Designing a minibinder against a DUF2846 domain protein

The surface covered by the binder was a set of strands and their adjoining loops on a DUF2846 domain-containing protein from the Pseudomonas putida group. It mixed hydrophobic side chains with charged ones.

Target sequence: MRSFFNFKAYSVVTLAALVSACASPFSEPEIKPAHLKVYDSLTKRVLVVEAIDDTYVGASGVYDIQPGAHEIKVNISGAKELPKGRGCSRTLKHHRFQSEQVYAVVESYWDGVPSVVLKGARGEIFAHEDISDCII

The starting binder had 78 residues in two helices: SEEEERKRRIRKEKYELIEEMFEVDLIFPHQIHNLKQQIEETGDEEVKRQYEQTLQQKQQAHRYYMQQLDQKIQQLSQ

Predicted starting complex, target first:
């Protein structure tokens, strides 16, 4: 896996667009984003962020997110080996993404139920959505 | 600069620890789920007790590793 900084450097065009929007000559100091990382599933399903706040985004393992409330639309697919679940999407809502904090989208469990989960770096569960009907 | 290089090294180390924390917090809930299913499915009381003991050990290890990584991350954030 590429380092967090190296991946950001290779994605400069996408991240630069966000930074450029904050870098006008009359702007406040740059607002540092939160970081969202998408993890591979241990069950061979593929998690892909499709959209952030209803804006479609390119496939990536890492995204920069402005502080504040955001909705993360995640597609859960069975990959090439498990085509069931293809086209299954869930929306993770979190009201307070914080600057410089790192968040993860993972396939996990909530109260014993297979779920896609938004996790914080201290093990917090900020959002979860049931995916049982996507994985049968 | 030397200060910028130091800040980059600290950020890199912090993010590596955070990534390790997410890996731990991905693996342990999966293992715990599988053990709970085995406990439900097992008819042998002695095997069930062994699985329940393993489950408790896994839950304790999960909390321990998360606490250790969190403490290291907090030390770097000072």
């Amino acid at each position: 896996m590429r380092s967090f900084f190296n991946f950001k450097a290779y994605s400069v065009v996408t991240l630069a667009a966000l930074v450029s929007a904050c870098a006008s000559p009359f702007s406040e100091p740059e607002i540092k984003p939160a970081h969202l990382k998408v993890y591979d599933s241990l069950t061979k399903r593929v998690l892909v962020v499709e959209a952030i706040d209803d804006t479609y985004v390119g496939a990536s393992g890492v995204y920069d997110i402005q502080p504040g409330a955001h909705e993360i639309k995640v597609n859960i697919s069975g990959a090439k080996e498990l085509p069931k679940g293809r086209g299954c999407s869930r929306t993770l809502k979190h009201h307070r993404f914080q600057s410089e904090q790192v968040y993860a989208v993972v396939e996990s469990y909530w109260d014993g139920v297979p779920s896609v989960v938004l996790k914080g770096a201290r093990g917090e569960i900020f959002a979860h959505e049931d995916i049982s009907d996507c994985i049968i | 600069s030397e200060e910028e290089e130091r800040k980059r090294r600290i950020r890199k180390e912090k993010y590596e620890l955070i990534e390790e924390m997410f890996e731990v917090d991905l693996i342990f809930p999966h293992q715990i789920h599988n053990l709970k299913q085995q406990i439900e499915e097992t008819g042998d009381e002695e095997v069930k007790r062994q699985y329940e003991q393993t489950l408790q050990q896994k839950q304790q290890a999960h909390r321990y590793y998360m606490q250790q990584l969190d403490q290291k991350i907090q030390q770097l954030s000072q």

Nothing was assayed; all structures and effects on binding were model predictions. Each variant was compared with the template, the best design up to that point.

The first variant combined R11→I and D25→Q in the binder's first helix. R11 had no steady target contact, while D25 formed a salt bridge with target K119. The modeled complex suggested looser binding, and the starting design remained the template. The variant had no reliable pose. Losing the charge pair may have mattered, but neither substitution was isolated.

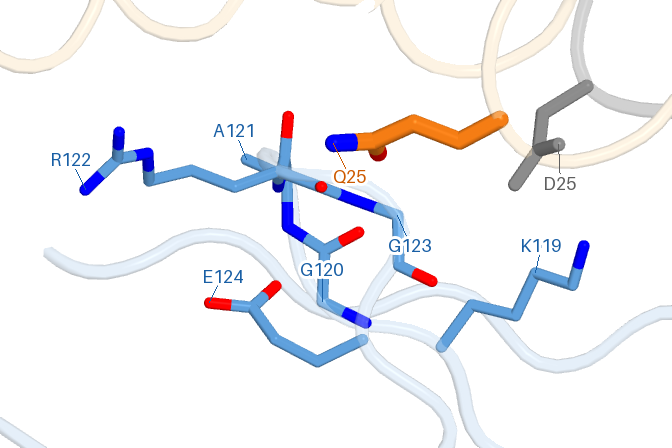
D25→Q overlaid on the earlier pose near target K119, with the old side chain gray, the new one orange and target residues blue. Throughout, dashed lines are the polar contacts of just the one model drawn; the text counts only contacts that most of the models share.

Next came R11→L, H30→K and H33→F. Binder H30 rested against target L42, and H33 against target Y109. I'd call the set a heavy loser for predicted binding. Its placement was uncertain, leaving no contacts to show which substitution was responsible.

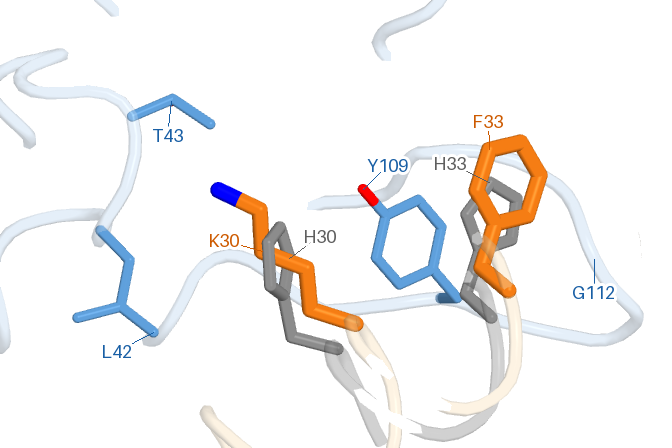
H30→K and H33→F beside target L42 and Y109.

R11→A was then joined by F22→Y and D70→W. Binder F22 nestled among target Y39, V102, Y103, A104 and K119 through A121, while D70, on the second helix, paired with target R122. Judged against the template, predicted binding was greatly diminished. No dependable pose emerged. A crowded hydroxyl or the lost salt bridge could each have contributed.

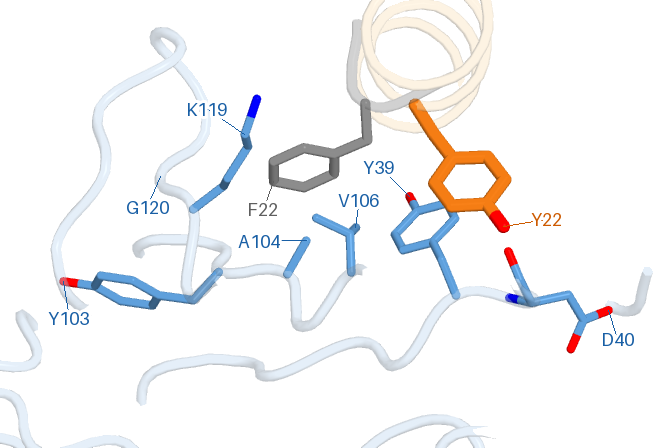
F22→Y overlaid on the earlier pose among target Y39, A104 and K119.

L26→Q changed a binder leucine that lay against target L42. The model suggested that it loosened binding. The variant could not be placed with confidence; perhaps this template depended on the leucine's hydrophobic contact.

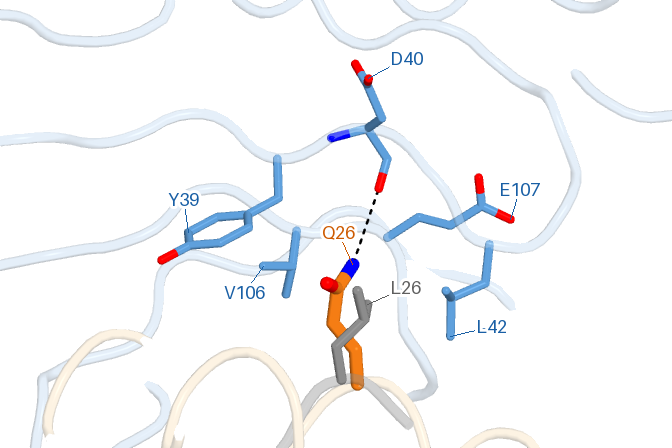
L26→Q near target Y39, L42 and V106.

Another variant carried R11→Y, I18→V and E23→D. Binder I18 touched target V102 and A121, and E23 grazed target Y39. I'd call this a major loss in predicted binding. The pose was unresolved, though shortening two side chains that reached the target may have left gaps.

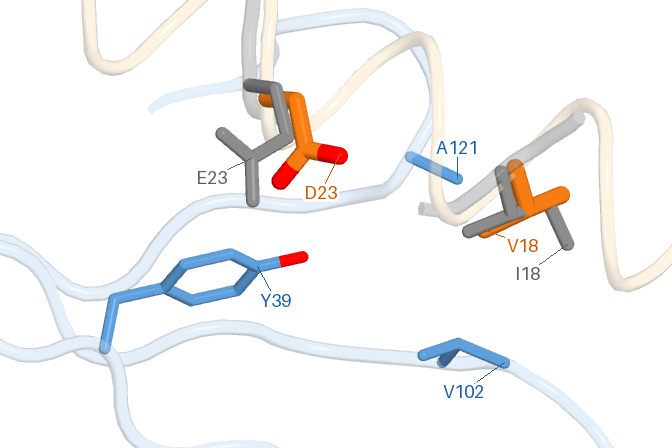
I18→V and E23→D near target Y39, V102 and A121.

L26→W put a large aromatic ring in place of the leucine touching target L42. Relative to the template, it conferred much weaker predicted binding. There was no trustworthy pose, but tryptophan may have been too bulky.

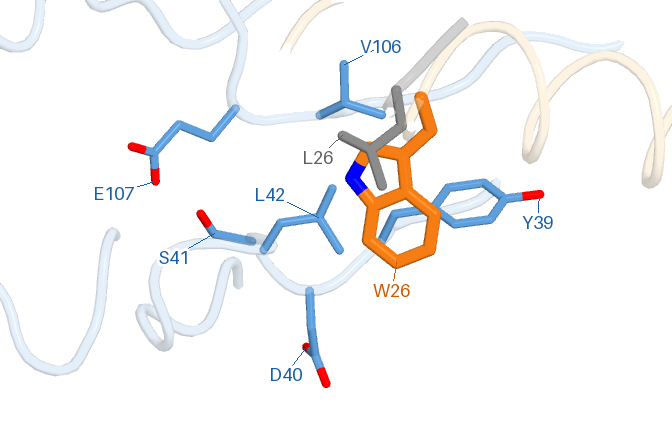
L26→W beside target D40, L42 and V106.

E19→R reversed the charge of the binder glutamate paired with target K37. The modeled complex suggested far looser binding. With no settled pose, repulsion between the arginine and that lysine was only a likely explanation.

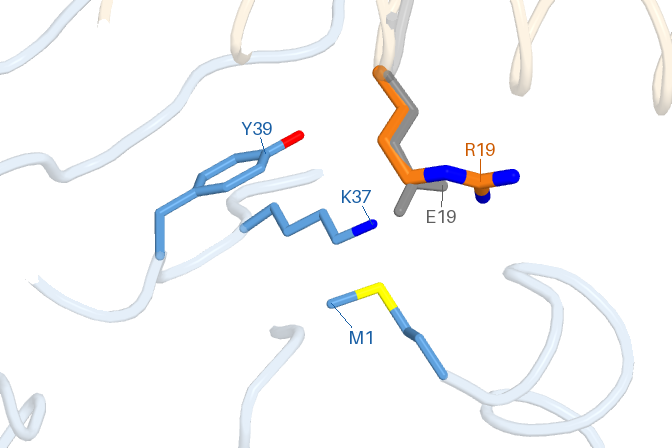
E19→R overlaid on the earlier pose near target K37 and Y39.

R11→L was next paired with L26→A, again replacing the leucine against target L42. I'd call the pair a loser for predicted binding. Its position on the target was unclear; alanine may have been too short to keep the contact.

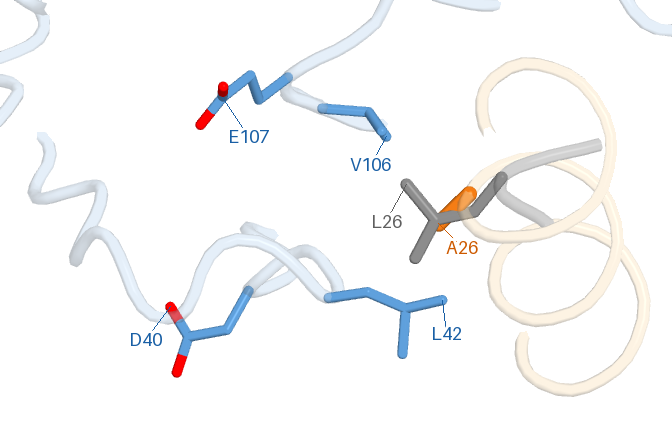
L26→A near target L42 and V106.

E19→G removed the side chain that paired with target K37. Judged against the template, predicted binding was about unchanged, and the substitution was not kept. Glycine only brushed target K37 and Y39. The salt bridge thus seemed dispensable, which pointed to arginine's charge or bulk as its problem.

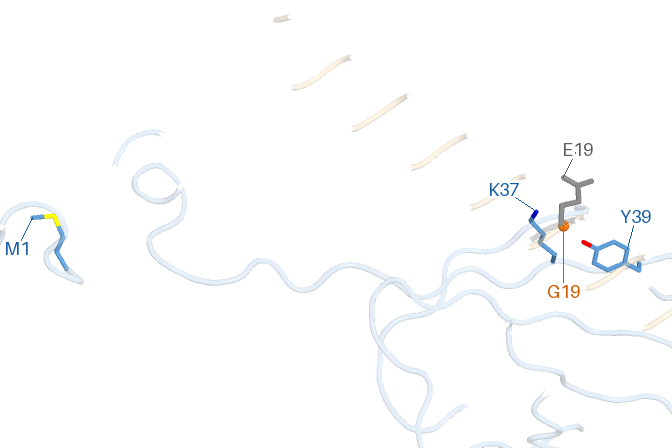
E19→G beside target K37 and Y39.

L35→V and K72→Y altered one residue in each binder helix, neither in steady contact with the target. The model suggested tighter binding, and this variant became the template. Both new residues also lacked steady contacts, although binder L26 now reached target V106. Any effect was presumably indirect and could not be assigned to either substitution.

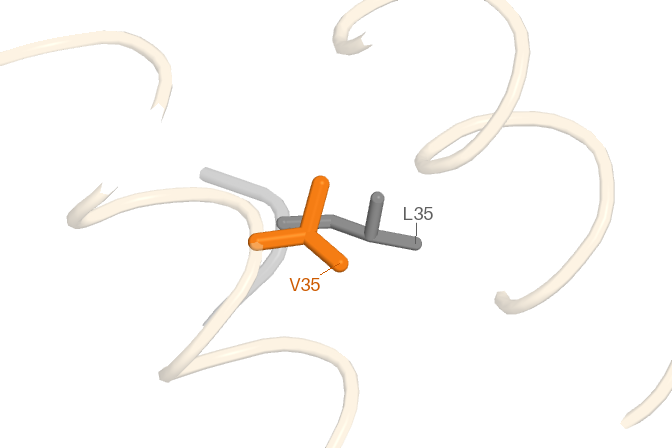
L35→V, with no target residue close enough to be drawn.

M66→L and D70→E followed in the second helix. Binder M66 skimmed target R122 and G123, and D70 held its salt bridge to R122. I'd call the pair a severe loss for predicted binding. No convincing pose was found. Since glutamate kept the charge, side-chain length or shape at either position may have mattered.

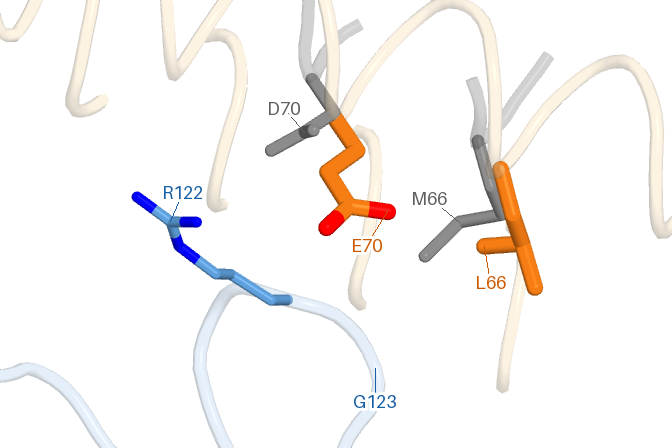
M66→L and D70→E near target R122 and G123.

L26→Q returned, now with I73→E. Binder L26 touched target L42 and V106, while I73 had no steady partner. Against the template, the pair conferred improved predicted binding, and both were carried forward. Q26 kept the leucine's contacts and added target Y39, and E73 formed a salt bridge with target R122.

Elsewhere, binder R11 paired with target E100 but also approached the like-charged K32, and binder Y15 reached target H35. Binder M21, F22 and D25 lost packing against target R122, V102 and K119, respectively. Because L26→Q alone had hurt the earlier template, the new salt bridge was a plausible source of the gain, though the background had also changed.

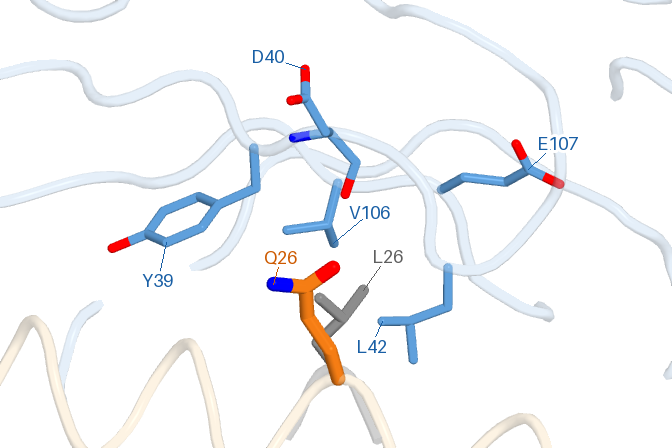
L26→Q among target Y39, D40, L42 and V106.

E19→L replaced the glutamate that lay along target K37 and paired with its charge. The modeled complex suggested tighter binding, making this the new template. Leucine still packed against K37, and a backbone hydrogen bond linked it to target Y39. Binder F22 also gained contact with target V102 and K119. Nonpolar packing on the lysine's carbon chain probably offered more than the salt bridge had.

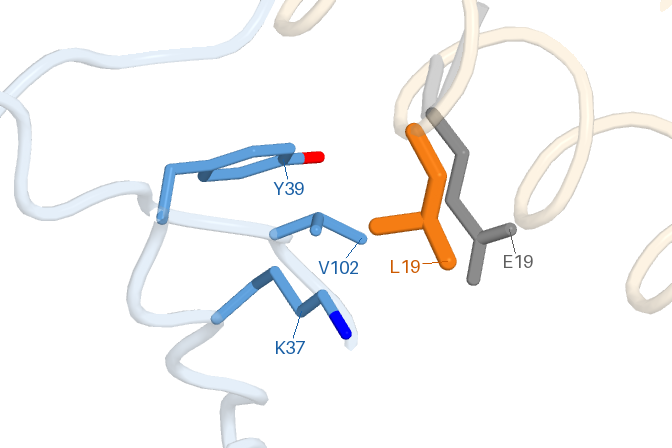
E19→L near target K37, Y39 and V102.

P29→D, Q31→E and V35→L came together. Binder P29 lightly touched target S108 and Y109; the other two had no steady contacts. I'd call the combination a large setback for predicted binding. Nevertheless, D29 hydrogen-bonded to target S108 and formed a salt bridge with target K119, and binder D70 added packing on target R122. E31 and L35 found no partners. Binder Y15, E23 and I27 lost contact with target H35, Y39 and L42, respectively, so the helix may have shifted.

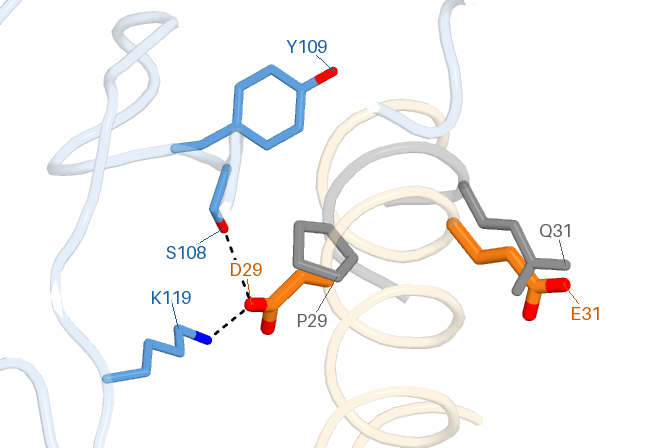
P29→D and Q31→E with target S108, Y109 and K119.

Q26→F was combined with M66→A and D70→L. Binder Q26 lay against target L42, M66 packed on target R122, and D70 paired with that arginine. Compared with the template, predicted binding was sharply diminished. The pose was again uncertain. Extra bulk at 26 and the removal of two partners for R122 were both possible causes.

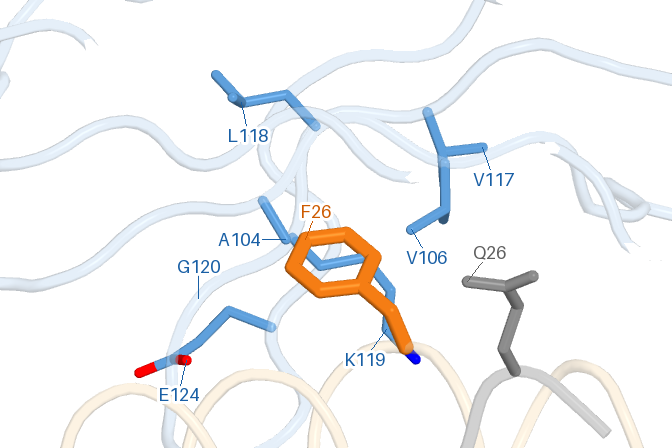
Q26→F overlaid on the earlier pose near target A104, V106 and K119.

E3→Q accompanied a repeat of P29→D and V35→L. Of these binder residues, only P29 met the target, faintly, at S108 and Y109. The model suggested tighter binding, and all three were kept. D29 again engaged target S108 and K119, Q3 and L35 had no steady contacts, and binder Y15 lost target H35.

The two D29 variants differed only at binder positions 3 and 31, so the earlier loss probably came from E31, from retaining E3, or both. Neither touched the target steadily, and the contacts left the mechanism unexplained.

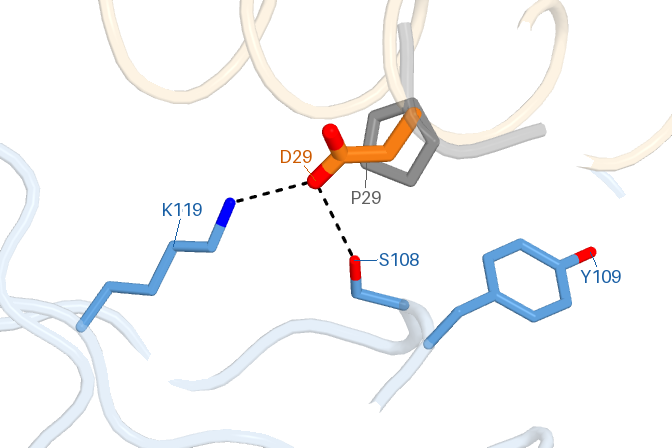
P29→D beside target S108, Y109 and K119.

This variant was the best overall, with a confidently modeled interface and far better predicted binding than the start. It carried E3→Q, E19→L, L26→Q, P29→D, K72→Y and I73→E, while position 35 had returned to leucine.

Final sequence: SEQEERKRRIRKEKYELILEMFEVDQIFDHQIHNLKQQIEETGDEEVKRQYEQTLQQKQQAHRYYMQQLDQYEQQLSQ

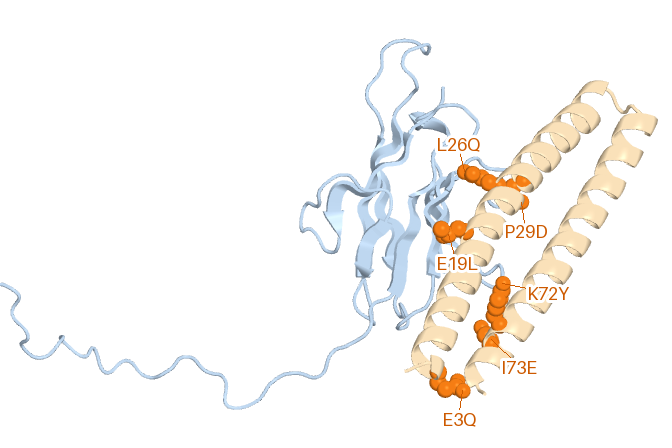
The final complex, with the target pale blue, the binder pale orange and side chains that differ from the start as orange spheres.

For this target, the predictions favored a hydrophobic center on the first helix. Binder F22 sat among target Y39, V102 through A104 and K119 through A121, supported by binder Y15, I18 and M21 over target V102 and A121. Leucine suited binder position 19, against target K37. Binder Q26, I27 and H30 covered target L42, with Q26 also hydrogen-bonding to the backbone of target D40, and binder H33 met target Y109.

Around that center, the predictions favored acids: binder D25 and D29 for target K119, and binder D70 and E73, assisted by M66, for target R122. They disfavored arginine at binder position 19, tryptophan at 26, and glutamine at 26 by itself in the starting design. Variants that replaced binder I18, F22, D25, H30, H33, M66 or D70 also fared poorly, although each carried other substitutions, so keeping those residues was the cautious reading.